A protein surface that mixes aromatic and aliphatic side chains with charges of both signs poses a problem of balance: a binder must cover the nonpolar groups without stranding the charged ones away from water. A largely helical site of this kind, on a bacterial AcrR family transcriptional regulator, was the target for a 112-residue nanobody. Nothing was measured, and every structure and outcome described here was a computational prediction.

The target sequence was: MSDKFDKQDDALEPVSPTDRRVRADAQRNLDGLLQAAMTVFAESGVDAPVREIAKKAGVGVGTVYRHFSQRSDLIKAVFRREIDACADAASVLAKEHGPGEALAQWMQRYVDFISAKRGLAAALHSGDPAYEALPAYFDKRLRPALESLLGAAAAAGEIRAGVEPNDLLRAVASLCTSANDVGADHSRRMVALLVDGLRYGANRHNHK

The starting nanobody, numbered sequentially rather than by an antibody scheme, was: EVQLVESGGGLVQAGGSLRLSCVASGIDISKYSMAWYRQPPGNERDWVATIYKDRITYADSVKGRFTVSRDNAKNTLYLQMNSLEPEDTATYYCWDWFGIIWGQGTLVTVSS

This is the structural model for those sequences.
Amino acid sequence: MSDKFDKQDDALEPVSPTDRRVRADAQRNLDGLLQAAMTVFAESGVDAPVREIAKKAGVGVGTVYRHFSQRSDLIKAVFRREIDACADAASVLAKEHGPGEALAQWMQRYVDFISAKRGLAAALHSGDPAYEALPAYFDKRLRPALESLLGAAAAAGEIRAGVEPNDLLRAVASLCTSANDVGADHSRRMVALLVDGLRYGANRHNHK
Amino acid sequence: EVQLVESGGGLVQAGGSLRLSCVASGIDISKYSMAWYRQPPGNERDWVATIYKDRITYADSVKGRFTVSRDNAKNTLYLQMNSLEPEDTATYYCWDWFGIIWGQGTLVTVSS
Repeated sequence: MSDKFDKQDDALEPVSPTDRRVRADAQRNLDGLLQAAMTVFAESGVDAPVREIAKKAGVGVGTVYRHFSQRSDLIKAVFRREIDACADAASVLAKEHGPGEALAQWMQRYVDFISAKRGLAAALHSGDPAYEALPAYFDKRLRPALESLLGAAAAAGEIRAGVEPNDLLRAVASLCTSANDVGADHSRRMVALLVDGLRYGANRHNHK
Repeated sequence: EVQLVESGGGLVQAGGSLRLSCVASGIDISKYSMAWYRQPPGNERDWVATIYKDRITYADSVKGRFTVSRDNAKNTLYLQMNSLEPEDTATYYCWDWFGIIWGQGTLVTVSS
């Protein structure tokens, strides 16, 4: 049962304030690099030259290689970052909005995730074992976020009962694919319509 | 309605064989990357195999014993499992990378 992933406190010893500042700066640099990589992959594909990623991130090529010895390591890190961003948004939105609105806003963040996944598609479709853990990571991070938002909205009577998470995830993915030729704004409108339907169905289904 | 429905699981003795099916509706499986995963009791889901177009890759633990195939006319993905071992006991899922969905799973129990 030794699982180093469950130990965020594996950096067990607090370090000096200067060392903490240096680690914080390094983490922000890594996050900026991953963001730049996602942008470049979305524009130019997963085979884009490392030089383009480095330029976009404002770092040297050596800095990229210091963090990632192989392209698959970089792509995996970028995809995990996108999963985490989408998953982390759920708790933020739940604090800022009522349950039905939190779900509606979160589904818009999921549209962003679908777009990111599409930008990485050539790598994900390759069958490379480097990506084998990503579906389980999705289940660990993203599915609980959705289930929490759905459960809260249903419990509050703000969406119809009986919404299956898999049906919703797939429906959104299909709407985003069908709207490719008209752009991201169309996808967002279609997803908003879908969620509006679920919320309107709560009124008719739940009876007040 | 998009679904992945696995079937063909059951109880089998070590050394035996089973063929699992994953019937897809609402998508064309020939266009997307599909995968088999398995979840042993009390454990995380482990990757078994991936198919994209004509390329198939296997986890080392099943290579040579398991074979993935596809019938596009039936929109069905298959997993032929031979020389089964007790360690192969798990719920087997198909996975759709496009829709990011799992099937419901089918239980395979391999007894000593």

The first mutant, W97→A, removed a CDR3 tryptophan that lay against target L124 and P135 and hydrogen-bonded through its backbone to target K117. The replacement seemed to hurt predicted binding and was discarded. No reliable complex emerged, plausibly because a methyl group could not cover the surface that the indole had occupied.

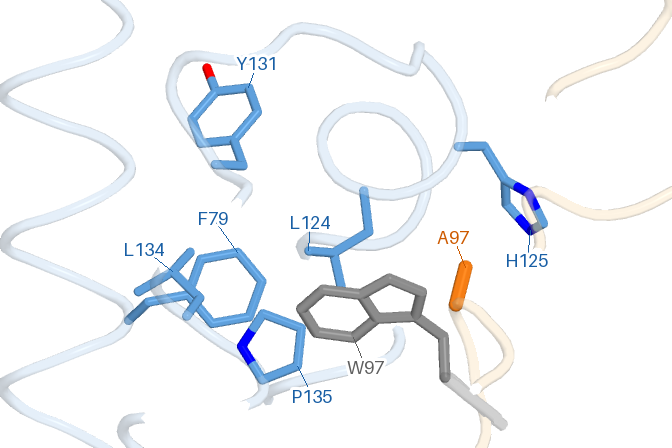
W97→A is shown near target L124, H125 and P135, with the old side chain gray, the new one orange and target residues blue. Only one of the repeated predictions is pictured each time, with dashes for its possible hydrogen bonds; some don't hold up in repeat predictions, and the text doesn't count them.

D96→S replaced the adjacent aspartate, which formed a salt bridge with target R170. Predicted affinity rose, and this mutant became the working design. Serine found no lasting partner, but the nanobody shifted: its V2, I27 and F98 left target R170, while its E44 paired with target K140, Y52 reached target S126 and W97 met target F79. Giving up the salt bridge may have allowed a better overall fit.

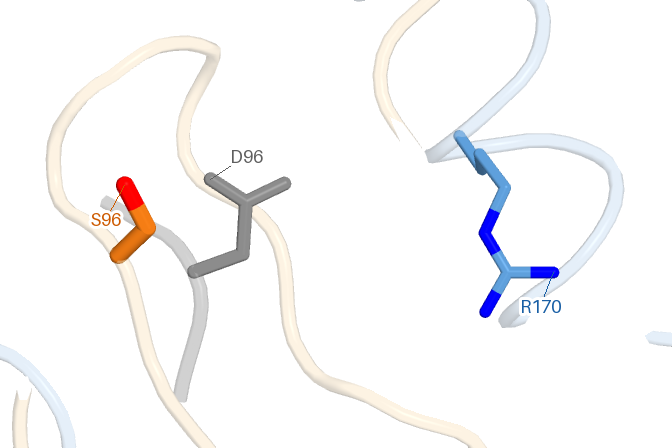
D96→S is shown beside target R170.

R55→K + T57→S + F98→R + I100→F altered two loops. In CDR2, R55 had hydrogen-bonded to the backbone of target S126, and T57 had no stable contact. In CDR3, F98 had rested on target T177, and I100 on target K117 and F138. Binding was expected to improve, and all four replacements were carried forward. K55 lost the hydrogen bond, S57 grazed target P129, and R98 brushed target H125 and T177. F100 added target F79 and F113 to its contacts, suggesting fuller aromatic packing, although this mutant alone could not assign the credit.

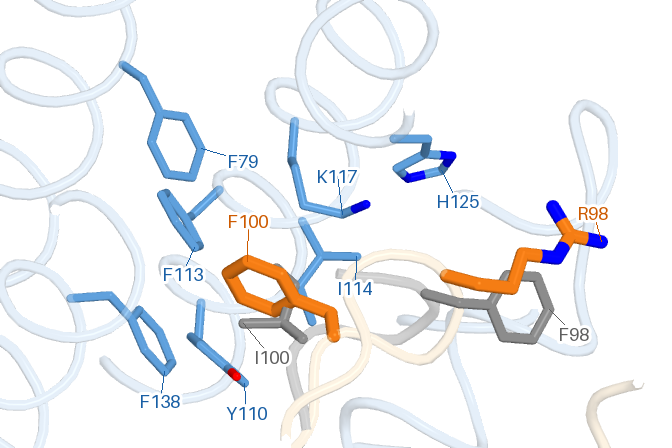
I100→F and F98→R are shown with target F79, F113, K117, H125 and F138.

W95→I exchanged a CDR3 tryptophan that covered target P135 and F138. Modelling suggested much looser binding, so tryptophan was retained. The mutant could not be placed with confidence. Isoleucine is also hydrophobic, which implied that the size or flat shape of the ring mattered.

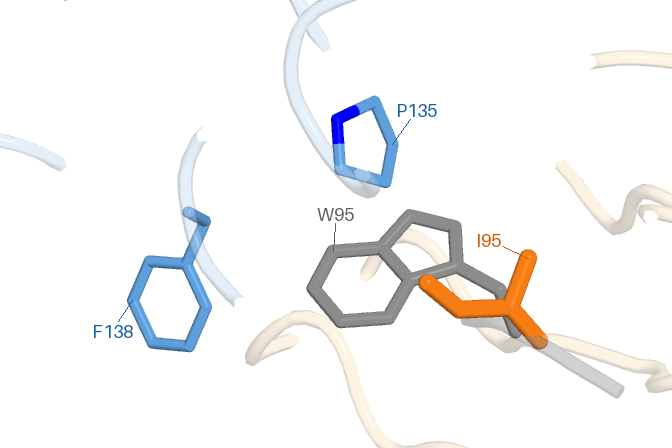
W95→I is shown with target P135 and F138.

F100→M substituted a flexible thioether for the ring lying among target F79, F113, K117 and F138. The mutant was predicted to rank alongside the working design, which kept phenylalanine. Methionine reached the same residues, so a sufficiently long nonpolar side chain could apparently serve without being aromatic.

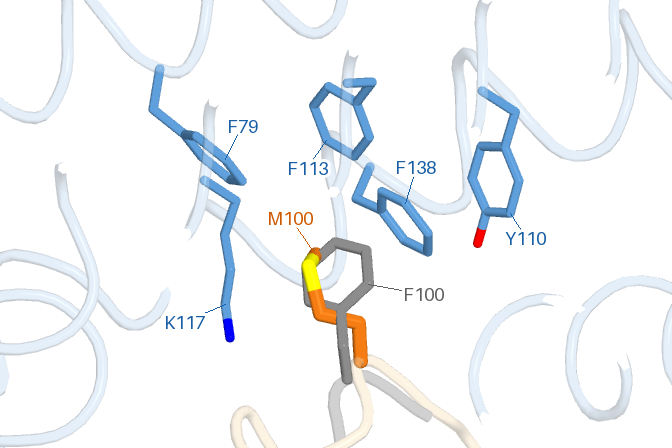
F100→M is shown among target F79, F113, K117 and F138.

G99→N added a side chain where CDR3 only skimmed target A173 and T177. The computed interaction kept about the same strength, and glycine stayed. Asparagine hydrogen-bonded to target T177. Meanwhile, binder W97 gained target Y131 but lost its packing against target F79 and H125 and its hydrogen bond to the target L124 backbone. These changes may have cancelled.

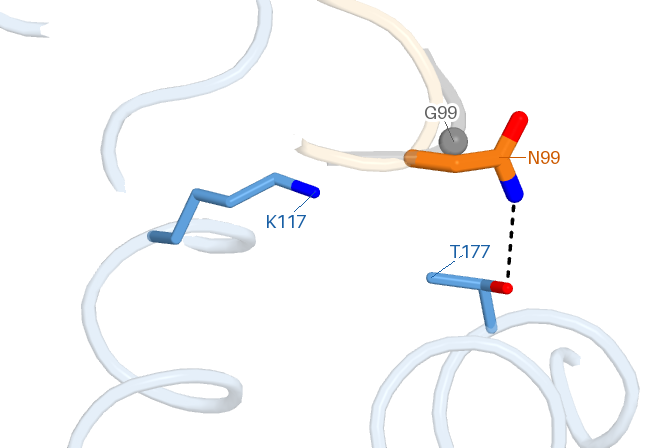
G99→N is shown near target K117 and T177.

T50→D + Y52→L + S57→N + F100→N changed three CDR2 residues lying along target S126, G127 and P129, together with the ring contacting the target's phenylalanine cluster. The combination appeared to hurt predicted binding severely and was dropped. No dependable binding geometry was found. A polar amide among aromatic rings was one plausible cost, but it could not be separated from the CDR2 changes.

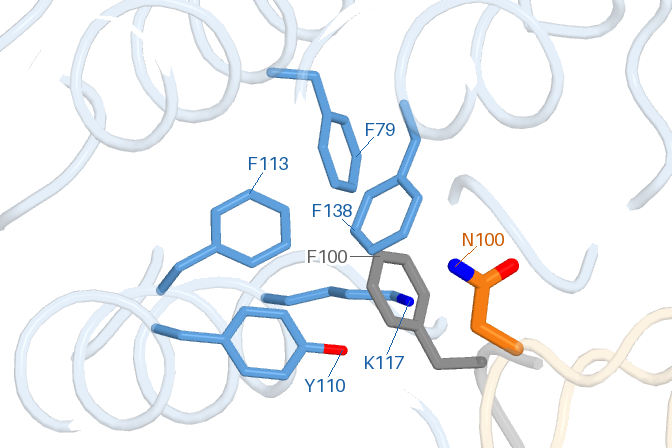
F100→N is shown with target F79, F113, K117 and F138.

F100→I restored the original residue at the position touching target F79, F113, K117 and F138. Predicted affinity fell, and phenylalanine was kept. Isoleucine held target K117 and F138 but no longer reached the other two rings. Elsewhere, binder S33 regained target H125, and binder R45 stopped packing against target D139. This reversal isolated position 100 and supported the inference that the longer reach of phenylalanine had contributed to the earlier gain.

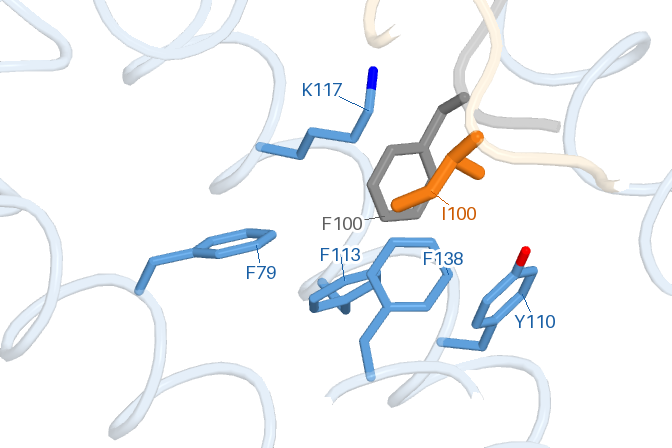
F100→I is shown among target F79, F113, K117 and F138.

In A35→I + T50→Y + Y52→F + I101→V, the CDR1 alanine had lacked a steady target contact. Binder T50 had grazed target G127, Y52 had lain over target S126 and G127, and I101 had leaned on target R170. Expected binding was greatly diminished, and none of the four was adopted. The complex was too uncertain to interpret. Added bulk at binder positions 35 and 50 might have caused crowding, but no single replacement could be blamed.

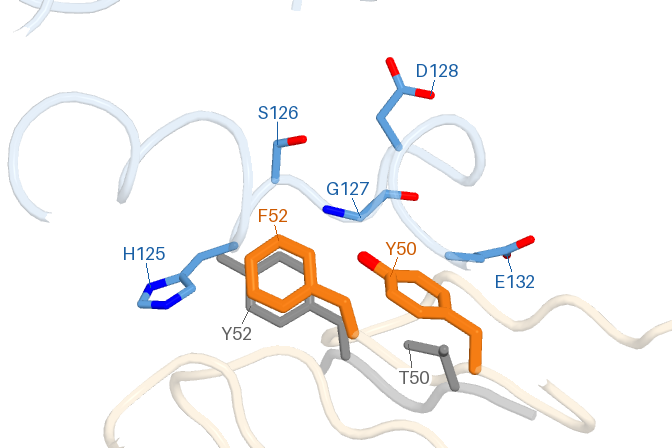
Y52→F and T50→Y are shown near target H125, S126, G127 and E132.

W97→E put a carboxylate in place of the tryptophan that now contacted target F79, L124, H125, L134 and P135, with hydrogen bonds to L124 and H125. The model indicated far looser binding, and the working design stood. No convincing arrangement remained, probably because glutamate both removed a broad packing surface and brought charge into largely nonpolar surroundings.

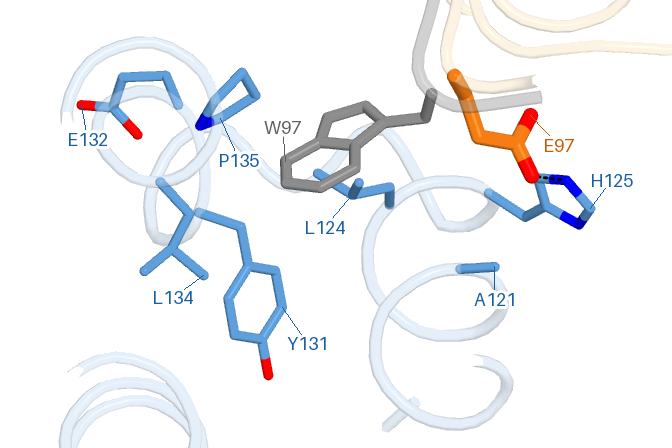
W97→E is shown with target L124, H125, L134 and P135.

T50→I + S57→P + F100→I + I101→T altered the light CDR2 contacts with target G127 and P129, and the CDR3 contacts with the target's phenylalanine cluster and R170. The mutant was predicted to rank far below the working design and was set aside. Its position on the target was unresolved. F100→I alone had cost less, so the other replacements probably added to the damage, perhaps through the backbone restriction imposed by proline.

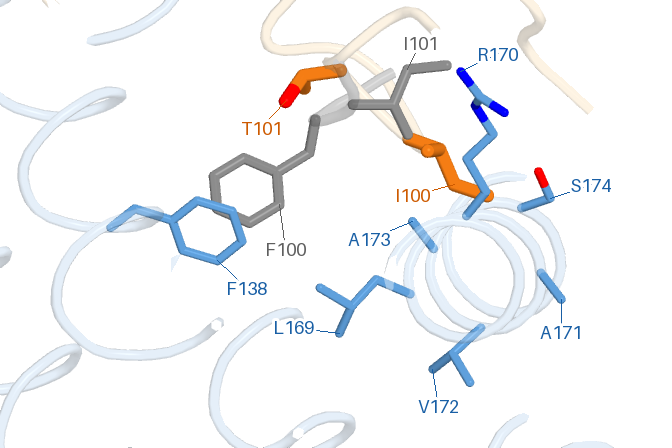
F100→I and I101→T are laid onto the earlier design's pose, near target F138, R170 and A173.

F100→K introduced a positive charge where the ring met target F79, F113, K117 and F138. The computed interaction lost much of its strength, and lysine was rejected. No trustworthy complex was obtained. Since the similarly flexible methionine had been tolerated, the likely cause was the cost of burying an ammonium group, particularly beside target K117.

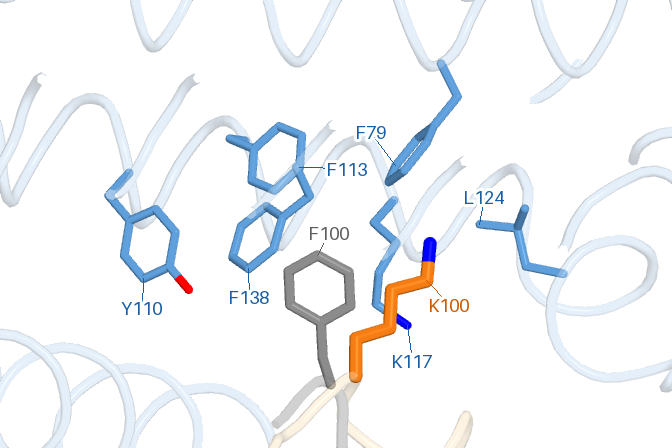
F100→K is laid onto the earlier design's pose, among target F79, F113, K117 and F138.

W97→A was then made in the current working design, where the tryptophan spanned target F79, L124, H125, L134 and P135. It seemed to hurt modelled binding badly and was not kept. Alanine preserved the packing and backbone hydrogen bond with target H125 but lost the other contacts. Among further rearrangements, binder W95 lost target F138, and binder F100 traded target F79 for L124. The indole may therefore also have helped to seat its neighbours.

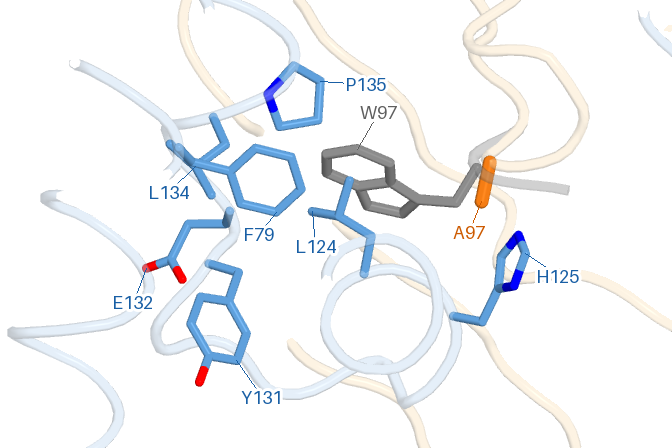
W97→A is shown with target F79, L124, H125, L134 and P135.

G99→D placed an acid at the glycine that lightly touched target A173 and T177. Predicted affinity rose, and the replacement entered the working design. Aspartate itself still only brushed those residues, but the backbone of binder R98 hydrogen-bonded to target K117, and binder S33 met target H125. Binder W97 rearranged as it had with asparagine, which had brought no gain. The negative charge may have suited nearby target K117, although no salt bridge appeared and the direct contacts did not explain the result.

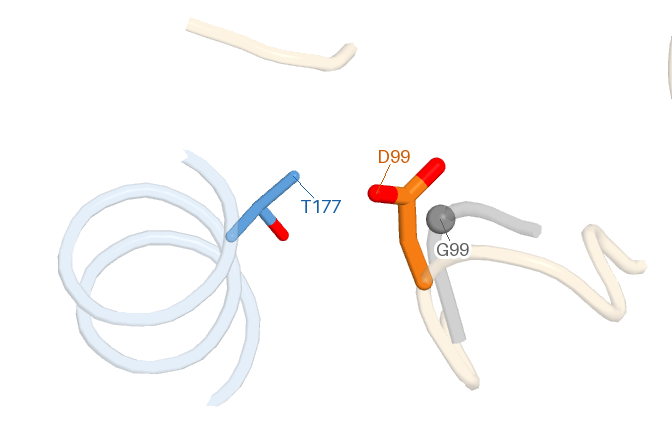
G99→D is shown beside target T177.

Y52→H changed the CDR2 ring lying over target S126 and G127. Expected binding was essentially unaltered, and tyrosine remained. Histidine made the same contacts, although binder Y37 no longer packed against target E132. A smaller ring was apparently enough to cover this stretch.

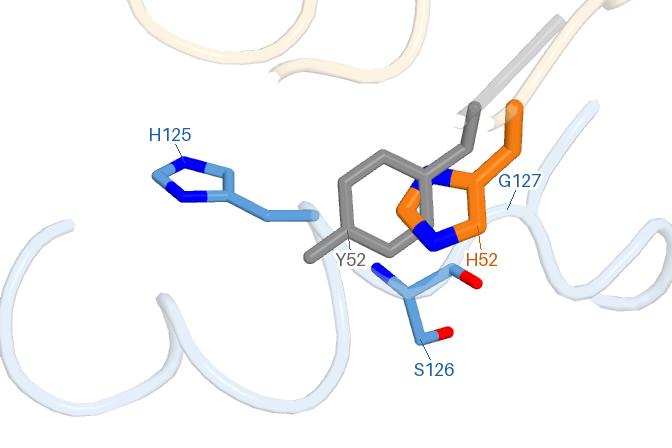
Y52→H is shown with target H125, S126 and G127.

The best design overall carried R55→K + T57→S + D96→S + F98→R + G99→D + I100→F. It had a confidently modelled interface and was predicted to bind far better than the starting nanobody.

Its sequence was: EVQLVESGGGLVQAGGSLRLSCVASGIDISKYSMAWYRQPPGNERDWVATIYKDKISYADSVKGRFTVSRDNAKNTLYLQMNSLEPEDTATYYCWSWRDFIWGQGTLVTVSS

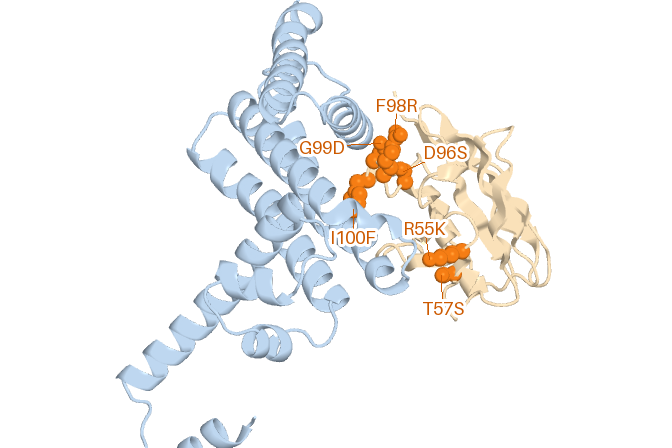
The final complex is shown with the target pale blue, the binder pale orange and the side chains that differ from the start as orange spheres.

Taken together, the predictions favored an interface carried by three large hydrophobic CDR3 residues. Tryptophan at 95 covered target P135 and F138, tryptophan at 97 lay against target L124, Y131 and P135, and phenylalanine or methionine at 100 reached target F79, F113 and F138. Between these anchors, serine was preferred to aspartate at 96, and aspartate to glycine at 99, while binder position 52 accepted tyrosine or histidine. The framework supplied further packing through Y37, W47 and W102, and salt bridges from E44 and R45 to target K140 and D139 respectively, although none of these positions was varied.

The predictions disfavored shortening the anchors to alanine or isoleucine and placing charge at binder position 97 or 100. Combined replacements that included binder position 50 also fared poorly, without isolating a cause. Broad nonpolar packing appeared to matter more than any single polar contact, since a new hydrogen bond to target T177 brought no predicted gain and the salt bridge to target R170 was dispensable.